# Mutating a minibinder against a Sulfurovum RNA pyrophosphohydrolase

The target, RNA pyrophosphohydrolase from Sulfurovum sp.: MQNKKSYRPNVAAVILSSKYPEKCEFFVAHRTDIRNAWQFPQGGIDEGETPEDALYRELLEEIGCNNVEILGEFPEWITYDFPKTARGKVYPFDGQTQKYFLVRLKEEAQINLQAFEIPEFKEYTFVKYDELFQKVTYFKRKVYRRVIDHFIKEGLI

The starting design, a 64-residue minibinder: MELLKKVTVRWDGDILDVSFYSDGIVIFEDEKGNEYVNPMIPGFTPEDFLEILKQDPDFELLKQ

A model of the two together, with the target as the first chain:
Amino acid sequence: MQNKKSYRPNVAAVILSSKYPEKCEFFVAHRTDIRNAWQFPQGGIDEGETPEDALYRELLEEIGCNNVEILGEFPEWITYDFPKTARGKVYPFDGQTQKYFLVRLKEEAQINLQAFEIPEFKEYTFVKYDELFQKVTYFKRKVYRRVIDHFIKEGLI
Amino acid sequence: MELLKKVTVRWDGDILDVSFYSDGIVIFEDEKGNEYVNPMIPGFTPEDFLEILKQDPDFELLKQ
């Protein structure tokens, strides 16, 4: 009989530009704290929040804007375990689990990376599919491809 | 910063050198010489980080 593992819940956003579907380009942002680290916005789900609540809050906090239309979500939570030697160092969890959303920026959306006192990102751009996987950190590349390819297969992109 | 560990891996079909540095930076270098910079998870050792990567069935540690 196994102990049930606990996971820190997290959300991540695949953001299409407001010009979708005319242009199919993805938002990526450069972290302030590490060179050449490009990724999608993401953050933890707070106690009492739904994943959608957390999505809107994290977008507002990280890119200064949550004027988005949710187009879909990845049907699975993407989960990994912390090794036993690392547990208890960062969080009181056995691992992390992440819900991915597909969103499109509304035309009125105004990105402001400086909106909050401690910016998560210092720079952003919109890139096409092929450029995206050349730009993002390697650790995230396979997961991002899996998620985006699913949305394409389902016709959401 | 000081190199703590360097391994060679196959991941998602790519061959990569993965270098771990004392300032918490991990650098992936592919066969074309492209470098991808990644932060270490705070409090994790290089071995801890590798154990996360090994959870992916398309990941194989080739040389340590």

The site centers on the target's helical Y138 and F139, flanked by the basic R141, K142 and R145. The binder's strands gather around Y138 and reach the target loop from I34 to A37. Its helix and the preceding loop cover F139 and a second target segment, from Y80 to V90.

All structures and effects on binding described here are computed, and none has been measured. Each round mutates the parent, meaning the best design so far, and is judged against it.

## Round 1: D12K

D12K is strongly disfavored by the calculation. In the parent, this loop aspartate lies against the target's K142 and forms a salt bridge with R145. The mutant has no reliable pose to inspect, but lysine probably meets repulsion from this basic patch. D12 stays.

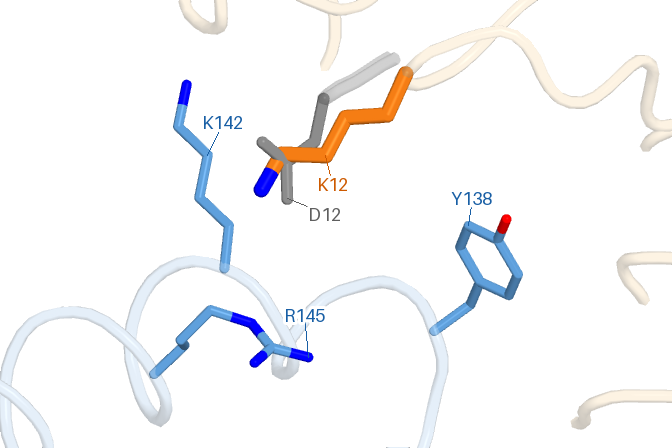
D12K near the target's Y138, K142 and R145, with the old side chain in gray, the new one in orange and target residues in blue. Dashes in these pictures mark polar contacts in a single prediction; the text counts only contacts that most of the models share.

## Round 2: Y36W and D48E

The calculation favors Y36W with D48E, and the pair enters the parent. On the binder's fourth strand, tryptophan keeps the tyrosine's packing on target Y138, adds Q134, and hydrogen-bonds to the backbone of F133 and Q134. In the binder's helix, glutamate retains the aspartate's hydrogen bond to target T85 and salt bridge with K89, and now packs against T85 too. Binder N38 also gains a hydrogen bond to the backbone of target F139. Either mutation could be responsible for the gain.

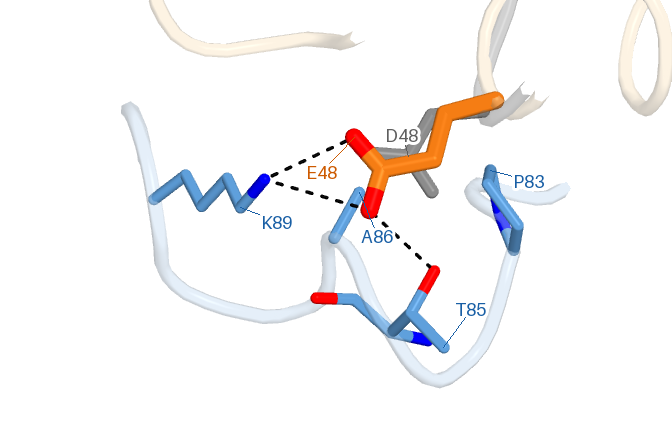
D48E beside the target's P83, T85, A86 and K89.

## Round 3: I52H

I52H is disfavored, so isoleucine remains. From the binder's helix, it rests on the target's Y80, P83 and F139. Histidine gives up P83 and hydrogen-bonds to the D81 backbone, while binder D12 and D14 lose their salt bridges. A polar ring may sit poorly on this hydrophobic surface, even with a hydrogen bond to offer.

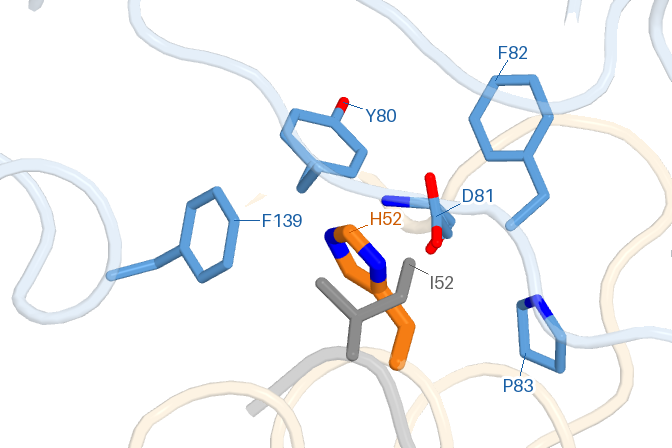
I52H among the target's Y80, D81, F82, P83 and F139.

## Round 4: N38D

N38D is favored by the calculation and carried forward. The asparagine, on the fourth strand, already touches target T137 and hydrogen-bonds to the backbone of Y138 and F139. Aspartate does the same and adds packing on Y138. These target residues begin a helix, where exposed backbone NH groups and the helix dipole tend to suit a carboxylate, which likely explains the preference.

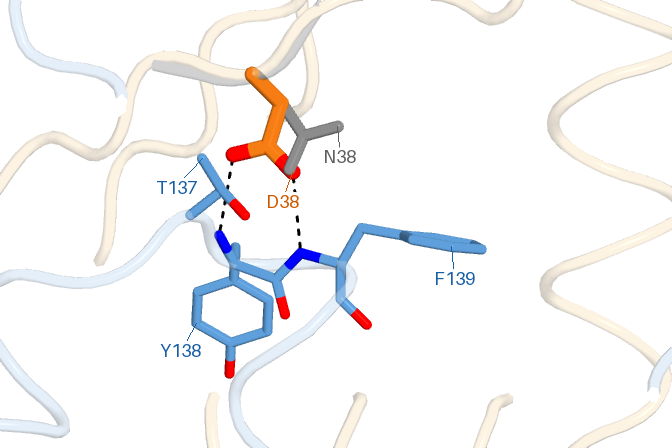
N38D next to the target's T137, Y138 and F139.

## Round 5: F44T

The calculation disfavors F44T, and the parent is unchanged. The phenylalanine extends from a binder loop across the target's F82, A86 and K89, whereas threonine only grazes A86. A short polar side chain presumably leaves too much of this surface uncovered.

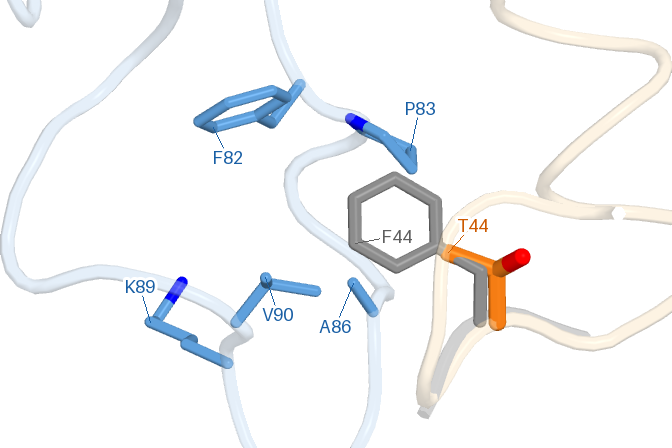
F44T with the target's F82, P83, A86, K89 and V90.

## Round 6: I25T, L53F and L61I

Together, I25T, L53F and L61I are favored, and all three join the parent. On the third strand, threonine largely lets go of target I34. In the helix, phenylalanine packs on target F139 as leucine did, while position 61 has no lasting contact with the target in either form. Aromatic packing against F139 is a plausible benefit, but the contacts do not single out any one mutation.

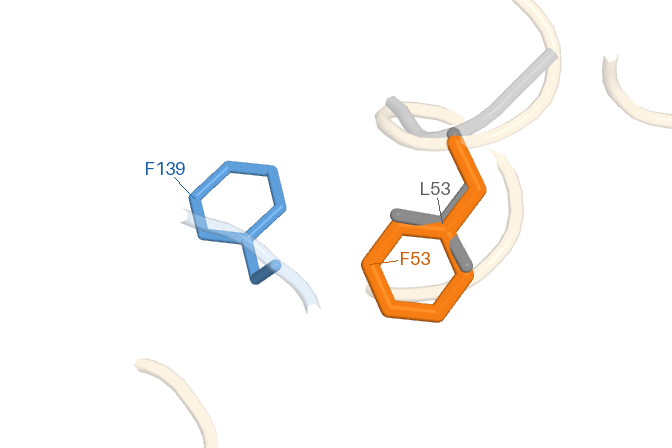
L53F against the target's F139.

## Round 7: D12N

D12N makes essentially no difference to the calculation, and D12 is retained. The loop residue trades its salt bridge with target R145 for a hydrogen bond to K142. Taken with D12K, this suggests that avoiding a positive charge here matters more than supplying a negative one, at least in this parent.

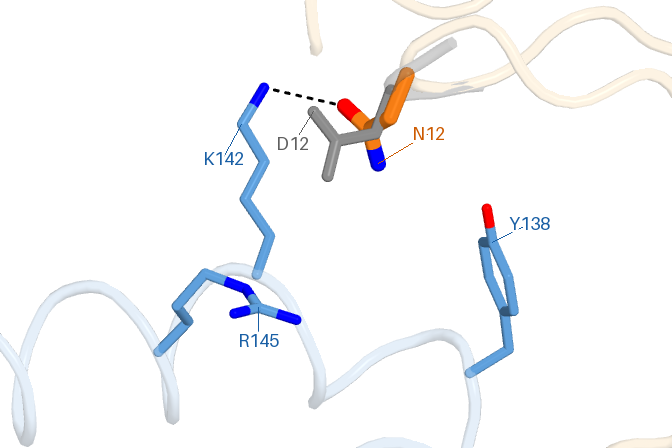
D12N near the target's Y138, K142 and R145.

## Round 8: W36H

The calculation is indifferent to W36H, so tryptophan stays. Histidine still packs on the target's Q134 and Y138, and hydrogen-bonds to the backbone of V136 in place of F133 and Q134. A smaller ring that can also reach the target backbone seems to be enough.

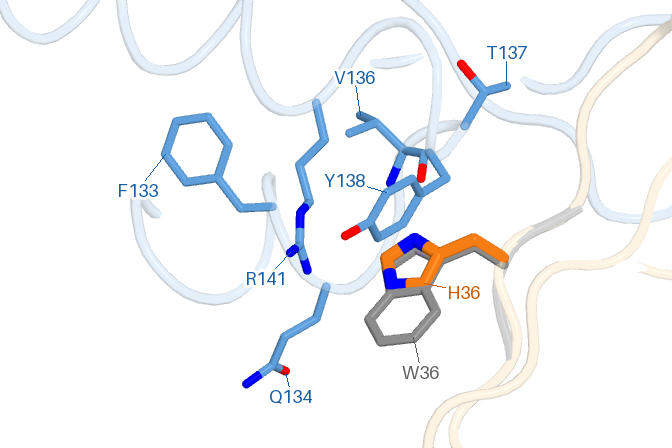
W36H with the target's F133, Q134, V136, T137, Y138 and R141.

## Round 9: D14N

D14N is favored and becomes part of the parent. This second-strand residue keeps its hydrogen bond to target Y138 but surrenders the salt bridge with R141. Binder D12 takes over that bridge and also packs on Y138. Perhaps the neighboring carboxylates were competing for the arginine, and neutralizing one lets the other settle.

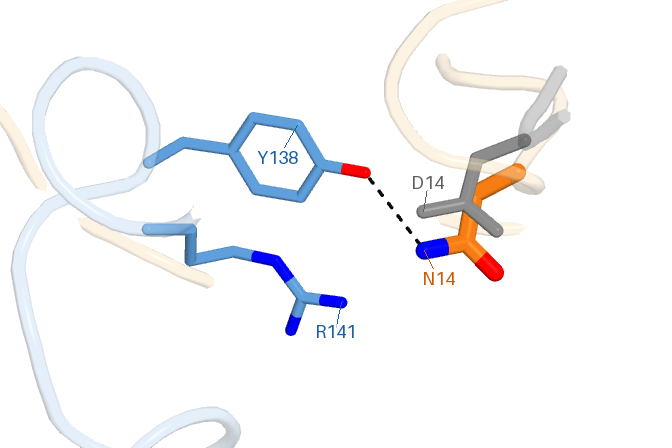
D14N beside the target's Y138 and R141.

## Round 10: I52V

I52V comes out about level with the parent, which keeps isoleucine. Valine still reaches the target's Y80 and F139 but falls short of P83. Histidine lost P83 as well, so its penalty more likely reflects polarity or shape than that missing contact.

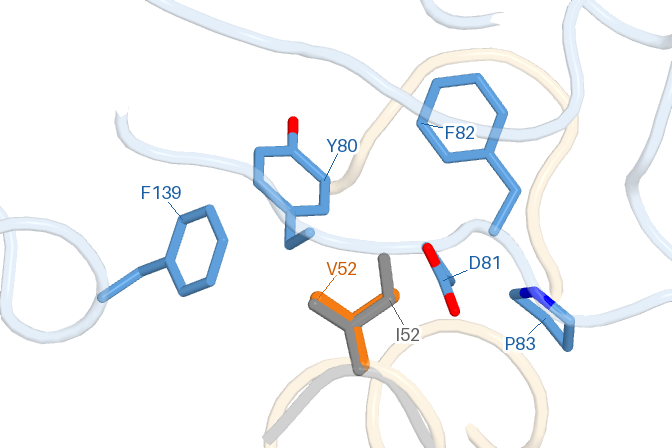
I52V among the target's Y80, D81, F82, P83 and F139.

## Round 11: L16T and V37G

L16T with V37G is disfavored by the calculation, and neither is kept. On the second strand, threonine still packs on target Y138 and adds a hydrogen bond to it. On the fourth, glycine exchanges valine's packing on the target's N36 and A37 for a backbone-to-backbone hydrogen bond with N36.

Binder I27 and E35 also engage this target loop. Elsewhere, however, binder W11 loses its backbone hydrogen bond to target Y138, and binder D12 lets go of Y138 and R141. Those losses may outweigh the new contacts, though the two mutations cannot be separated.

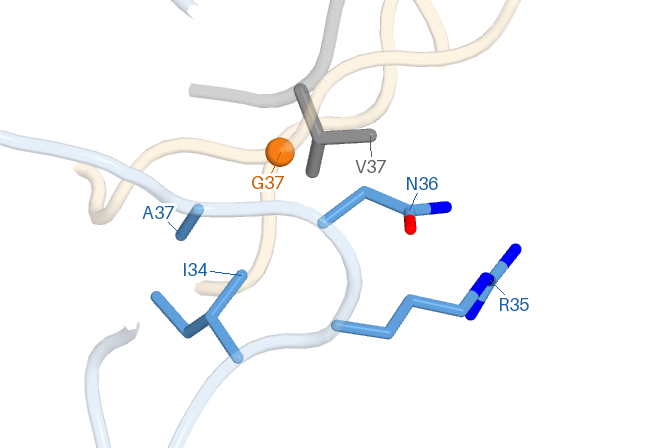
V37G along the target's I34, R35, N36 and A37.

## Round 12: D38W

The calculation strongly disfavors D38W, and aspartate stays. No dependable pose emerges for the mutant. A bulky indole probably cannot fit where the small carboxylate meets the backbone of target Y138 and F139, nor accept the same hydrogen bonds.

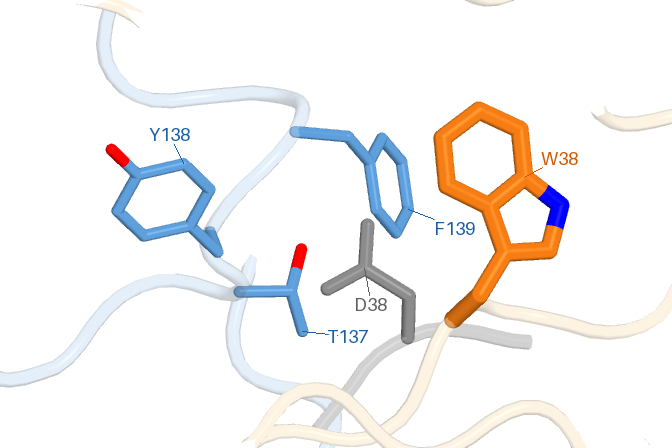
D38W at the target's T137, Y138 and F139.

## Round 13: F28Y and E51H

F28Y and E51H together are heavily disfavored and are dropped. Locally, little changes: third-strand residue 28 still packs on target Y138, and helix residue 51 on target P83. Binder W11 again loses its hydrogen bond to Y138, and binder D12 its hold on Y138 and R141. An added hydroxyl beside Y138 or the removal of a negative charge could be to blame, but the contacts do not say which.

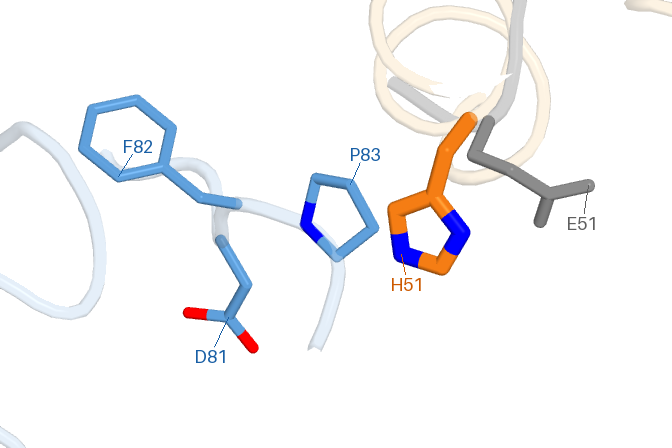
E51H near the target's D81, F82 and P83.

## Round 14: D38N

D38N, a return to the starting residue, is strongly disfavored, leaving D38 in place. Asparagine keeps its contact with target T137 and the hydrogen bond to the F139 backbone, but loses both packing and hydrogen bonding with Y138. Since the two side chains are nearly the same size, this supports the inference from round 4 that the carboxylate itself matters.

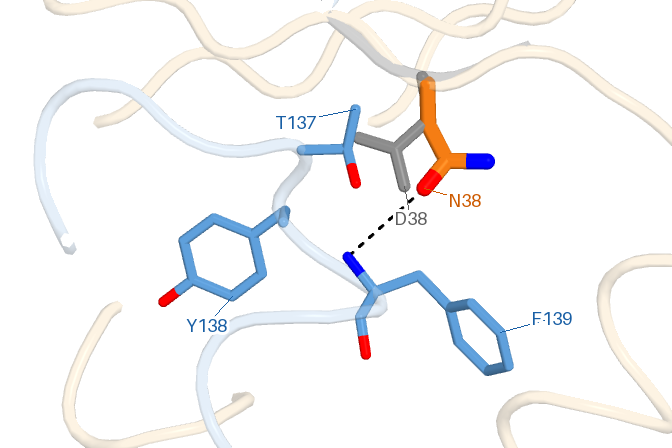
D38N next to the target's T137, Y138 and F139.

## Round 15: E35N and Q55M

The calculation comes down heavily against E35N with Q55M, so the parent stands. Binder E35, on the fourth strand, only brushes target Q134, and asparagine makes no persistent contact. In the helix, methionine still lies against target D81 but cannot reproduce glutamine's hydrogen bond to its backbone. That loss may contribute, as may removing an acid near a basic site, but neither is tested alone.

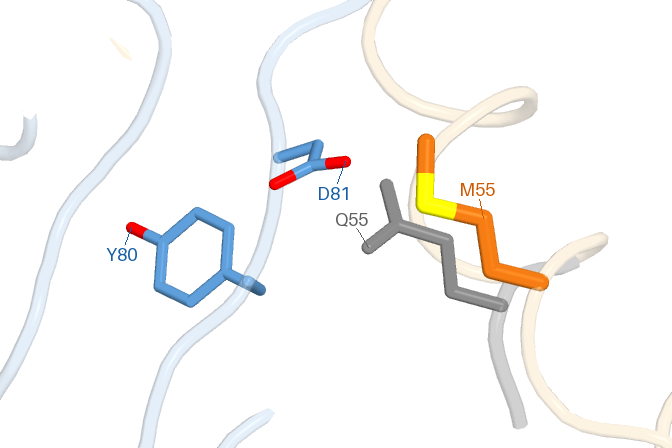
Q55M beside the target's Y80 and D81.

## Round 16: F53R

F53R is strongly disfavored, and phenylalanine remains. Arginine still touches target F139, but it brings a positive charge to a spot where the nonpolar leucine and phenylalanine were both accommodated. The disturbance appears to spread, since binder W11 loses its hydrogen bond to target Y138 and binder D12 leaves Y138 and R141.

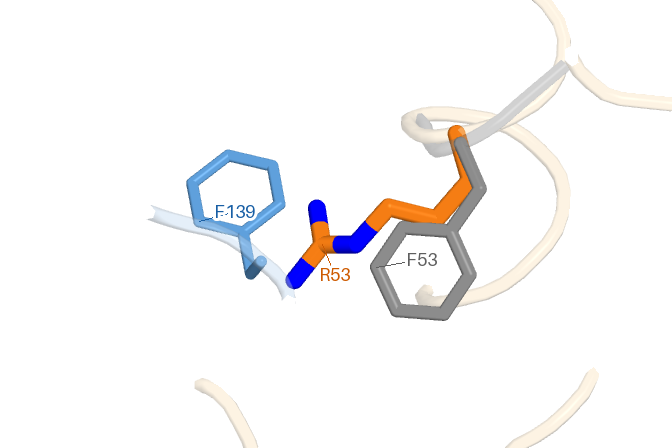
F53R against the target's F139.

## Round 17: V37T and P39A

The combination of V37T and P39A is strongly disfavored by the calculation and is not adopted. Both lie on the fourth strand, on either side of binder D38. Threonine keeps target N36 but trades A37 for I34, and alanine moves from proline's partner, target R31, to I34. The same contacts of binder W11 and D12 disappear once more. Losing proline's rigidity or valine's nonpolar surface may shift the strand, though their shares are unknown.

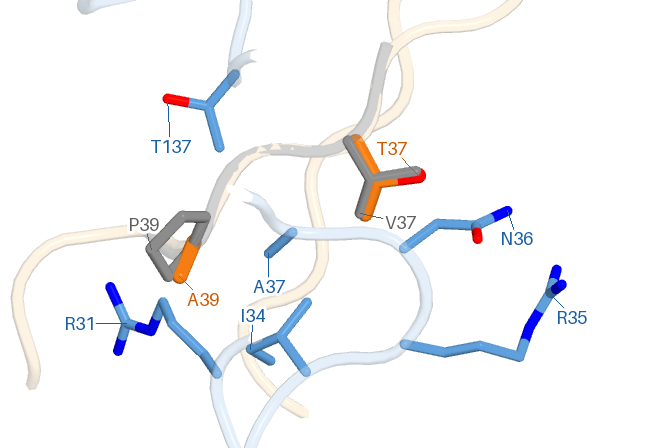
V37T and P39A with the target's R31, I34, R35, N36, A37 and T137.

## The final design

The best design is the parent established in round 9: MELLKKVTVRWDGNILDVSFYSDGTVIFEDEKGNEWVDPMIPGFTPEEFLEIFKQDPDFEILKQ

It carries D14N, I25T, Y36W, N38D, D48E, L53F and L61I. The calculation favors it over the start by a wide margin, and its interface is predicted with confidence.

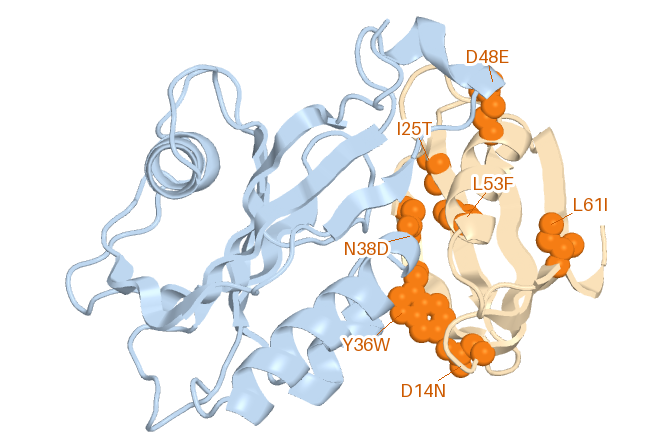
The final complex, with the target in pale blue, the binder in pale orange and side chains that differ from the start as orange spheres.

## What this target wants from a binder

The predictions favor a binder that closely surrounds the target's Y138 and F139. The clearest preference is for aspartate at binder position 38, facing their backbone, where asparagine is weaker in the model and tryptophan is not tolerated. Binder W11, L16 and F28 pack around Y138, joined by a hydrogen-bonding ring at 36, either tryptophan or histidine.

Beside the target's R141, K142 and R145, the placement of charge seems to count for more than the amount. The predictions favor neutral asparagine over aspartate at binder 14, accept either residue at 12, and strongly disfavor lysine at 12. Binder D56 and D58 pair with target K142 but were never varied.

Across the target's F139 and its Y80 to V90 segment, the preference is for nonpolar cover: a large ring at binder 44, isoleucine or valine at 52, and a hydrophobic residue such as phenylalanine at 53. Threonine, histidine and arginine, respectively, are the substitutions to avoid there. Binder E48 and Q55 add polar contacts at the rim, and V37 and P39 meet the target around R31 to A37, although these four were only changed in combinations.

Finally, the predictions favor preserving the hydrogen bond from binder W11 to target Y138 and the contacts of binder D12 with Y138 and R141. Several disfavored variants lose these together, even while gaining contacts elsewhere.